Engineer: The target is LALA0S01e03356g1_1, from Lachancea.

Its sequence is: MVKTVQRTIENPLGSPIHVLLAQPESDVNTSKSPISMVISTAANPANQSLLCYVYAVPTSTDVLSTVLTDTTDDTVRETAVRISKLCAKKSGKPFYLTIASDGGPNKMNVDQLLLCKECVSLIDKE

The starting minibinder is: SNIYPNGPIIKIDLSKFYKLHDKFVKLAKKTDDPELVELYLWGVQGLVDLLQIMIQYSSEEDAKKYKKKYKKYEKIAKKLEKKLKKLRS

Co-folded model of the target and the binder:
Amino acid sequence: MVKTVQRTIENPLGSPIHVLLAQPESDVNTSKSPISMVISTAANPANQSLLCYVYAVPTSTDVLSTVLTDTTDDTVRETAVRISKLCAKKSGKPFYLTIASDGGPNKMNVDQLLLCKECVSLIDKE
Amino acid sequence: SNIYPNGPIIKIDLSKFYKLHDKFVKLAKKTDDPELVELYLWGVQGLVDLLQIMIQYSSEEDAKKYKKKYKKYEKIAKKLEKKLKKLRS
């Protein structure tokens, strides 16, 4: 059984950012229960394009990550990898991050530090 | 009232995700390496979790489409779990 959590971040640089999370119930801590997070802008809800899809796995000493669907925007990729590694480390679980946007000219025009802090705050510590 | 009383309504084209994860399923069926089967299983489970998010935060019409995919990949994940258990027993 998983639970879903939602937070909307006010974004002075653009559209509100939605963070959506599916994770196992807090009483269950198994490596078979990955966490999935979606970061989405809602400026145009009709169609959003996948910008980036990242997978992160914590190990005993580090966090390994790989980009499964890449983007030409280095800022989006760097932000996605950072969030994914921090969330995987904090939770001790495999972590998947999906970033979607309406494809506007400033696709992820957001305060990266604020976004990272907000995303990590939603994750239950191991 | 809250502009998002039940959370946002989002729509994401997941066709690339389905294509990617169908490859994971094919690869998981072709190998007897339990570590690779587990890696591909985790991928499918991640998609199942993503589909649960989409079912909850999409229109009723779009949620019906996501639910069909959810049922498909949930069944596949259960089959891969059984394969993994056999490989490790």

Analyst: Every structure and outcome here comes from prediction rather than measurement.

Engineer: Should binder isoleucine 12 to tyrosine be considered a gain-of-binding variant?

Analyst: No, it is predicted to lose binding. Ile12 sits in a loop and rests against target Ala100. With tyrosine the binder cannot be placed confidently, perhaps because the ring is too bulky there. The starting design remains the incumbent.

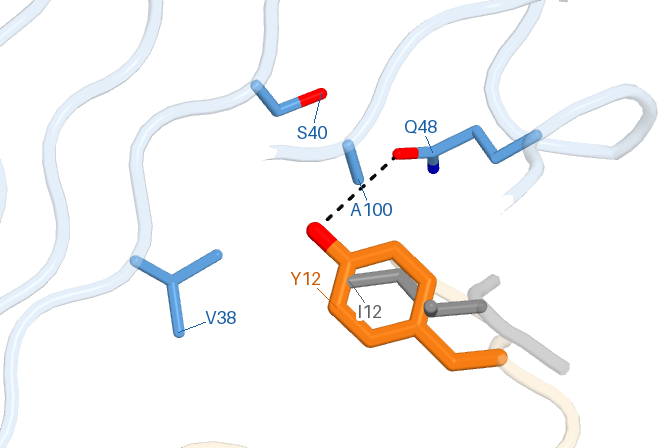
Isoleucine 12 to tyrosine, with the old side chain gray, the new one orange, and target Val38, Ser40, Gln48 and Ala100 blue. Only one of the repeated predictions is pictured each time, with dashes for its possible hydrogen bonds; only those that persist from model to model count as bonds in the text.

Engineer: I'm tempted to drop tyrosine 4 to asparagine from the panel. Would that mean missing a better binder?

Analyst: No, predicted binding is about the same. This loop tyrosine lies against target His18, while asparagine finds no lasting partner, so that contact seems dispensable. The incumbent stays.

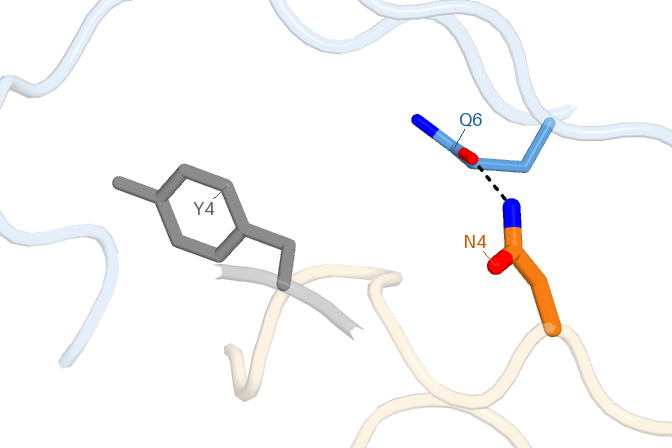
Tyrosine 4 to asparagine near target Gln6, with the old binder overlaid on the new pose.

Engineer: Say whether combining proline 8 to glutamine, histidine 21 to valine and isoleucine 53 to leucine hurts or helps binding.

Analyst: It hurts predicted binding badly. Loop residue Pro8 touches target Gln6, His18 and Leu20. His21, in the first helix, hydrogen-bonds to target Tyr53 and leans on it. Ile53, in the second helix, nestles among target Leu20, Leu21, Ala22 and Val38. The variant has no reliable pose, and no single mutation can be blamed.

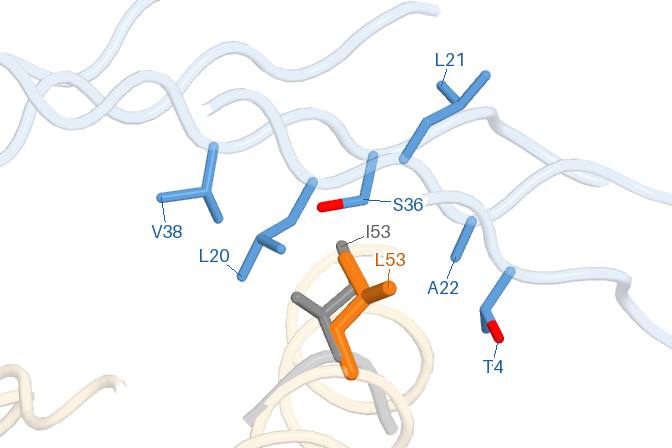
Isoleucine 53 to leucine, with target Thr4, Leu20, Leu21, Ala22, Ser36 and Val38.

Engineer: Does glycine 7 to histidine reduce the binder's affinity?

Analyst: Yes, modelled affinity seems to decrease. Gly7 grazes target Gln6, whereas histidine holds no contact. Binder Tyr4 also loses target His18, and binder Pro8 loses target Leu20. The loop's shape may depend on glycine's flexibility.

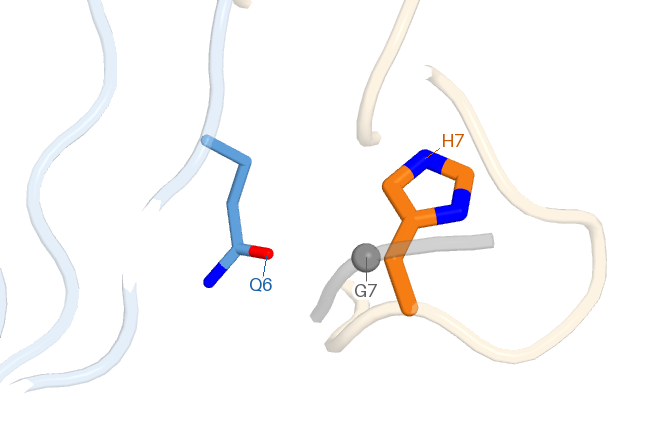
Glycine 7 to histidine, with target Gln6.

Engineer: Should glycine 43 to histidine count as a gain of binding?

Analyst: Yes, the predicted gain is large. Gly43, in the second helix, offers only a backbone hydrogen bond to target Tyr96. Histidine keeps it, adds a side-chain hydrogen bond to the same residue, and packs against target Tyr55 and Tyr96. Binder Trp42 also reaches target Val57. A polar ring probably suits these tyrosines by filling vacant space while supplying a bonding partner. This becomes the incumbent.

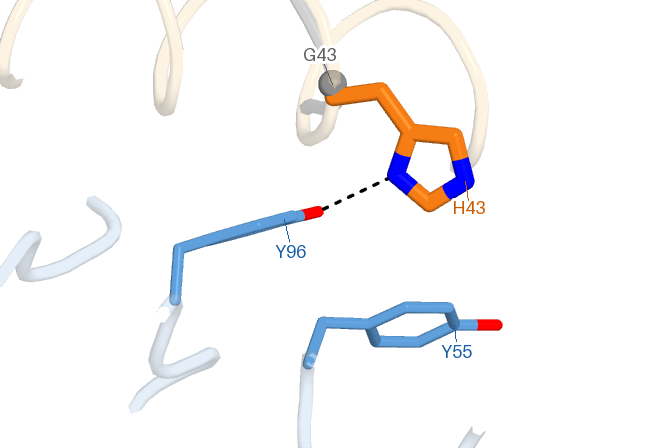
Glycine 43 to histidine, with target Tyr55 and Tyr96.

Engineer: Would I miss a better binder by dropping leucine 50 to glycine?

Analyst: No, drop it; predicted binding declines steeply. Binder Leu50 only brushes target Ser36, Val38 and Thr98, yet glycine leaves the pose uncertain. Such light contacts hardly explain that, but glycine may destabilize the second helix or leave a cavity.

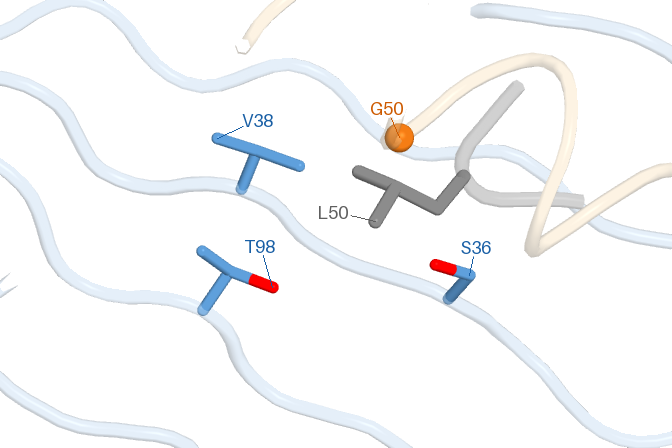
Leucine 50 to glycine, with target Ser36, Val38 and Thr98.

Engineer: Say whether glycine 46 to glutamine hurts or helps.

Analyst: It hurts computed binding severely. At Gly46 the second helix skims target Pro34, Ser36 and Tyr96. Glutamine gives no trustworthy placement, which suggests little room for a side chain.

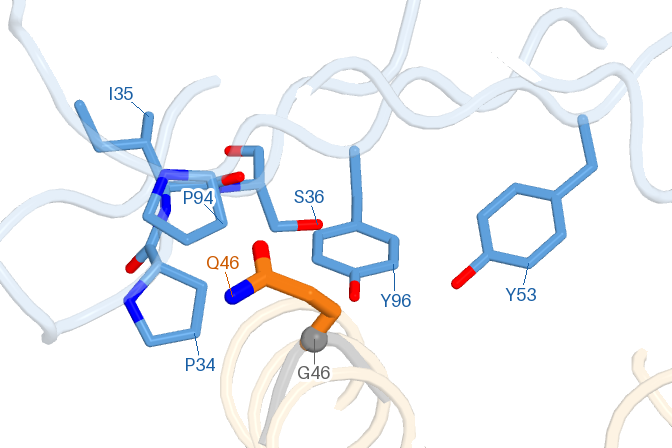
Glycine 46 to glutamine, overlaid on the earlier pose, with target residues including Pro34, Ser36 and Tyr96.

Engineer: This step combines isoleucine 9 to leucine, phenylalanine 17 to serine and glutamine 45 to phenylalanine. Does it reduce affinity?

Analyst: Yes, predicted affinity falls sharply. Position 9 still grazes target Pro45 and Ala46, position 45 still meets target Pro34, and binder Tyr4 gains target Gln6. But serine gives up the packing of Phe17, in the first helix, against target Leu50, Tyr53 and Thr98. That lost hydrophobic cover is the likeliest cause, though it isn't isolated.

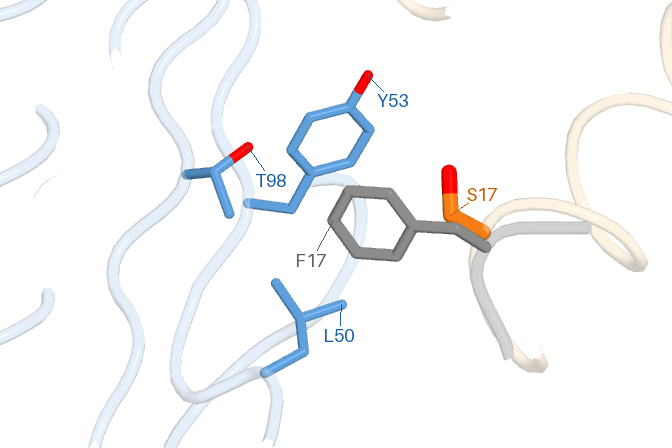
Phenylalanine 17 to serine, with target Leu50, Tyr53 and Thr98.

Engineer: Is lysine 11 to leucine a gain-of-binding variant?

Analyst: No, it shows a large predicted loss. This loop lysine touches target Ala46 and forms backbone-to-backbone hydrogen bonds with target Pro45 and Gln48. With leucine, no convincing pose emerges. Leucine could in principle make the same bonds, so the contacts leave the loss unexplained.

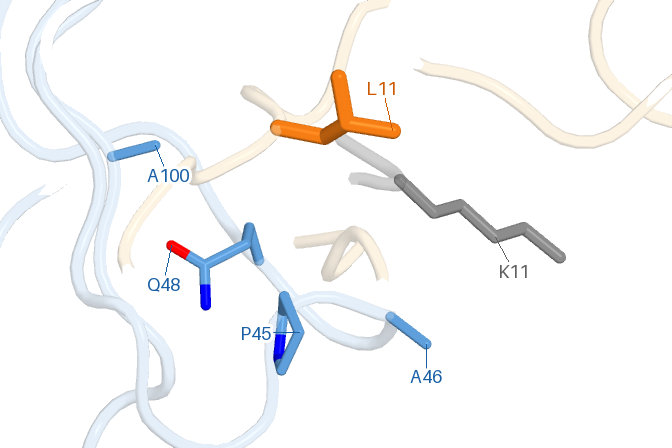
Lysine 11 to leucine, overlaid on the earlier pose, with target Pro45, Ala46, Gln48 and Ala100.

Engineer: I'm tempted to drop aspartate 49 to asparagine. Would I miss a better binder?

Analyst: Yes, keep it; it is predicted to bind far better. Asp49, in the second helix, sits loosely by target Val2, Ala22, Pro34, Ile35 and Ser36. Asparagine hydrogen-bonds to the backbone of that proline. Its amide can donate to a carbonyl, which charged aspartate cannot, and that probably explains the gain. Although binder His21 loses its packing on target Tyr53, this becomes the incumbent.

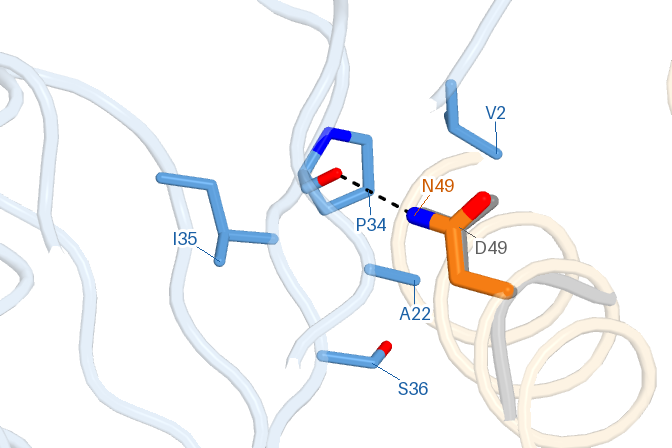
Aspartate 49 to asparagine, with target Val2, Ala22, Pro34, Ile35 and Ser36.

Engineer: Say whether asparagine 49 to glutamine hurts or helps.

Analyst: It hurts predicted binding. Glutamine keeps the bond to target Pro34, packs against it, and adds bonds to the backbone of target Ile35 and Ser36. Binder Phe17, His21 and Gln56 gain packing too. These contacts don't explain the decline, though the longer side chain may fit with strain. Asn49 stays.

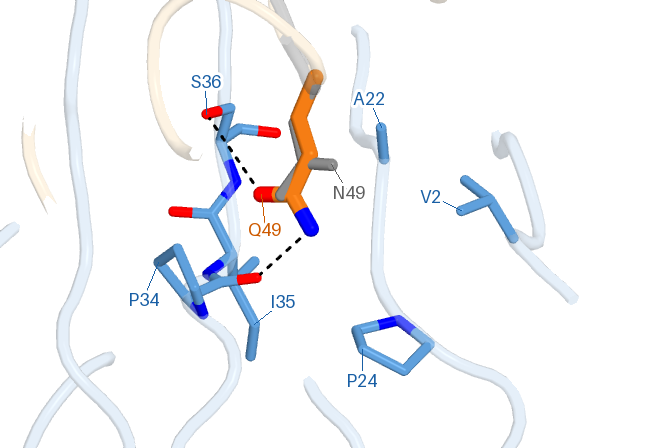
Asparagine 49 to glutamine, with target residues including Pro34, Ile35 and Ser36.

Engineer: Does isoleucine 9 to valine reduce affinity?

Analyst: No, modelled affinity seems steady. This loop isoleucine brushes target Pro45 and Ala46, and valine only the proline, so little appears to be at stake. Ile9 stays.

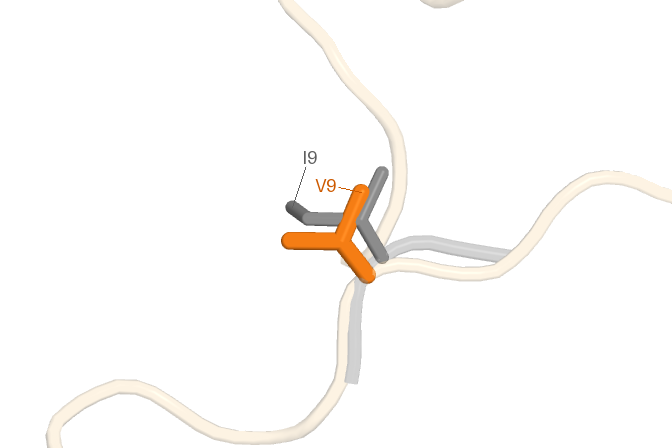
Isoleucine 9 to valine, with no target residue near enough to draw.

Engineer: Should tryptophan 42 to tyrosine be considered a gain of binding?

Analyst: No, it is predicted to be neutral. Both residues, on the second helix, touch target Pro94 and hydrogen-bond through their backbone to target Tyr96. Tyrosine trades target Pro34 and Val57 for Lys32, while binder Ile12 gains target Gln48. Either ring seems adequate, and Trp42 stays.

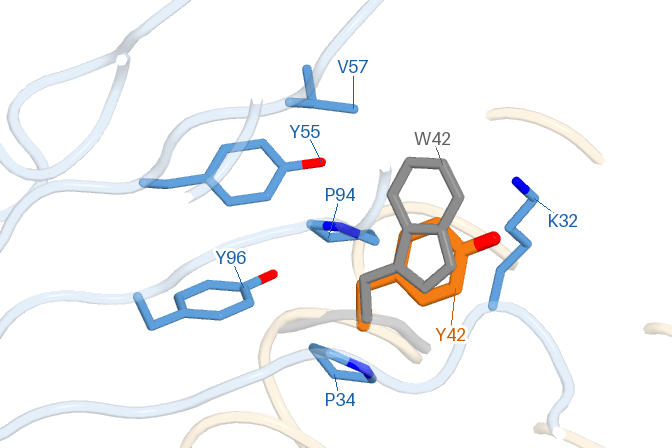
Tryptophan 42 to tyrosine, with target Lys32, Pro34, Tyr55, Val57, Pro94 and Tyr96.

Engineer: Would dropping glycine 46 to tryptophan mean missing a better binder?

Analyst: No, drop it; predicted binding is far worse. In the incumbent, the Gly46 backbone hydrogen-bonds to target Ser36. Tryptophan keeps that bond, adds another, and presses on target Ser36, Tyr53 and Tyr96, while binder Glu38 gains a salt bridge to target Lys32. The extra contacts may reflect crowding more than fit.

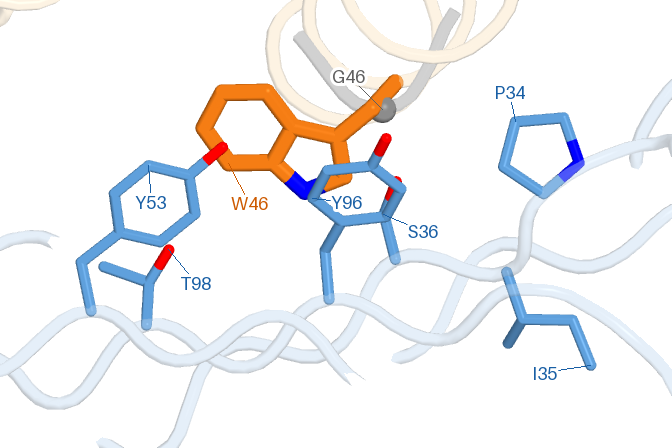
Glycine 46 to tryptophan, with target residues including Ser36, Tyr53 and Tyr96.

Engineer: Say whether phenylalanine 17 to isoleucine, leucine 47 to tyrosine and glutamine 52 to tyrosine together hurt or help.

Analyst: They help predicted binding, and all three enter the incumbent. Ile17 preserves hydrophobic contact with target Leu50 and Tyr53, and position 47 still only grazes that tyrosine. Tyr52, in the second helix, covers target Thr4 as well as the Val2 that glutamine reaches.

Elsewhere, binder Ile12 gains target Gln48, and binder Leu20 gains target Tyr53 and Leu68. Binder Ile10 loses target Leu20, and binder Gln56 loses its hydrogen bond to target Thr4. Better overall packing is plausible, but no one mutation earns the credit.

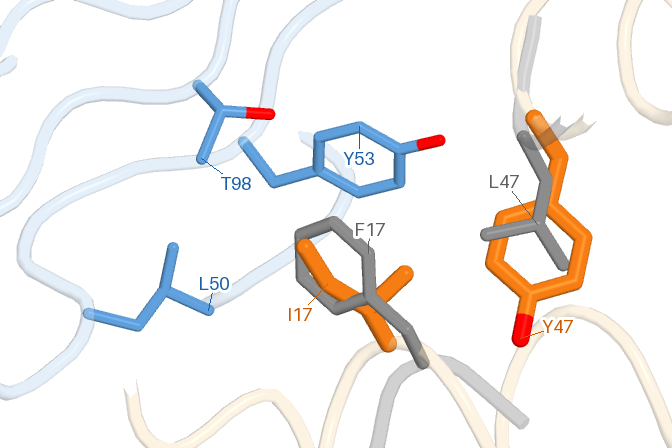
Phenylalanine 17 to isoleucine and leucine 47 to tyrosine, with target Leu50, Tyr53 and Thr98.

Engineer: Does asparagine 2 to tyrosine reduce affinity?

Analyst: No, computed affinity seems unchanged. Neither residue holds on to the target from this end of the loop, although binder Pro8 picks up target Leu20. The incumbent stays.

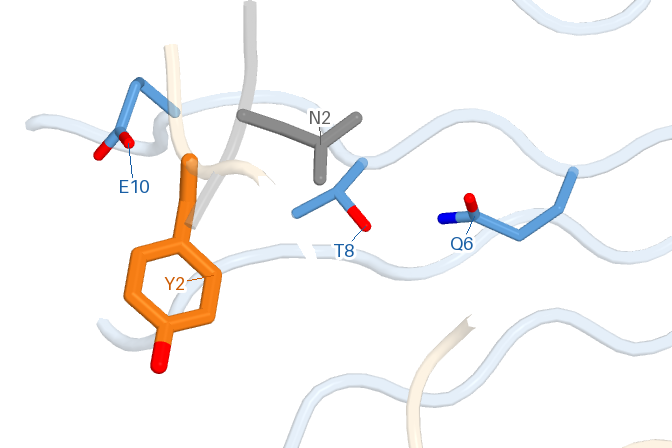
Asparagine 2 to tyrosine, with target Gln6, Thr8 and Glu10.

Engineer: Is tyrosine 52 to glutamate a gain-of-binding variant?

Analyst: No, predicted binding is about level. Glutamate keeps target Val2 and lets go of target Thr4, so the ring's extra reach seems inessential. Tyr52 stays.

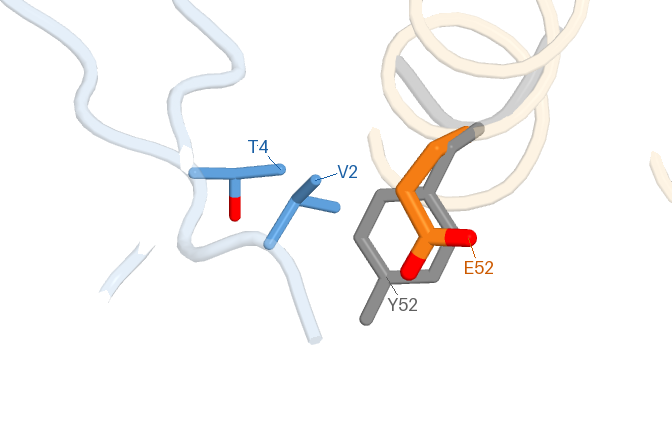
Tyrosine 52 to glutamate, with target Val2 and Thr4.

Engineer: I'm tempted to drop glycine 46 to valine. Would I miss a better binder?

Analyst: No, drop it; expected binding falls a long way. Valine replaces glycine's backbone bond to target Ser36 with packing against target Pro34, Ser36 and Tyr96. Binder Trp42 loses its contact with that proline and its backbone bond to that tyrosine. Like glutamine and tryptophan, valine probably keeps the helix from seating properly.

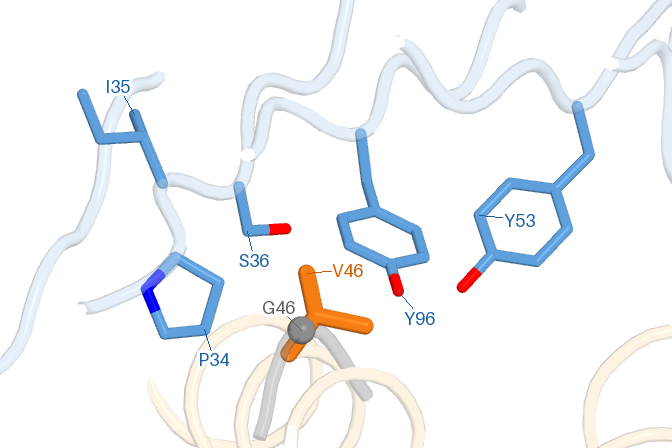
Glycine 46 to valine, with target Pro34, Ile35, Ser36, Tyr53 and Tyr96.

Engineer: Say whether a step with tyrosine 4 to asparagine, histidine 21 to methionine and glutamine 56 to aspartate hurts or helps.

Analyst: Neither, by prediction. Position 4 gives up target Thr8 and His18. Target Tyr53 loses its hydrogen bond with binder position 21 and its packing with binder Leu20. Meanwhile Asp56 packs against and hydrogen-bonds to target Thr4, which glutamine only brushes. These changes may cancel, or each may be minor. The incumbent stays.

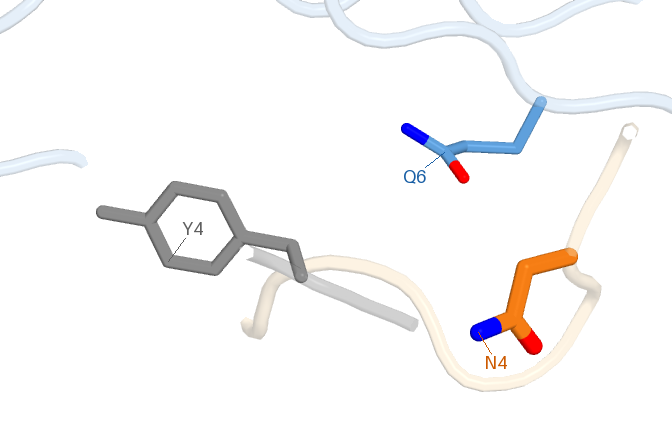
Tyrosine 4 to asparagine beside target Gln6, with the old binder superimposed on the new pose.

Engineer: Which design ranks best overall?

Analyst: The one carrying glycine 43 to histidine, aspartate 49 to asparagine, phenylalanine 17 to isoleucine, leucine 47 to tyrosine and glutamine 52 to tyrosine. It is predicted to bind far better than the start, with a confidently modelled interface.

Its sequence is: SNIYPNGPIIKIDLSKIYKLHDKFVKLAKKTDDPELVELYLWHVQGYVNLLYIMIQYSSEEDAKKYKKKYKKYEKIAKKLEKKLKKLRS

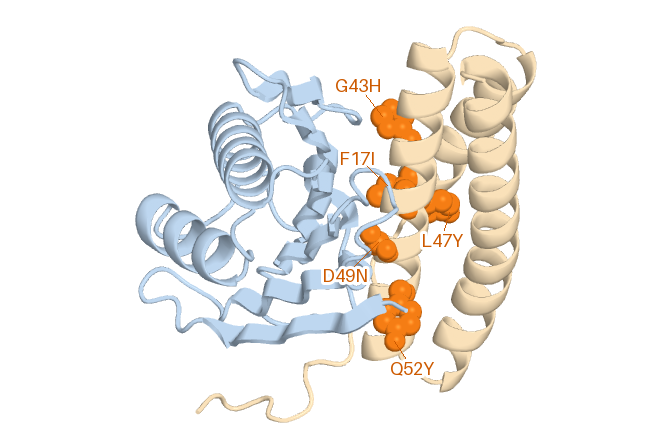
The whole final complex, with the target pale blue, the binder pale orange, and side chains that differ from the start as orange spheres.

Engineer: What does this target want from a binder?

Analyst: The predictions favor a second helix seated closely against the target's strands. That means histidine at 43 against target Tyr55 and Tyr96, glycine at 46 beside target Ser36, and asparagine at 49, ahead of aspartate or glutamine, bonding to the backbone of target Pro34. Tryptophan or tyrosine serves at 42.

Hydrophobic side chains flank this core, with binder Ile53 against target Leu20 and Val38, and isoleucine or phenylalanine at 17 against target Leu50 and Tyr53, though the evidence for both positions comes from combined mutations. The binder's loop pairs its backbone with target Gln48 through Lys11 and Asp13. Positions 2, 4, 9 and 52 tolerate the single mutations tried.

The predictions argue against adding a side chain at 46, stripping binder Leu50 to glycine, or disturbing the loop with histidine at 7, leucine at 11 or tyrosine at 12. They also warn against chasing contacts alone, since larger residues at 46 and 49 can touch more of the target and still fare worse.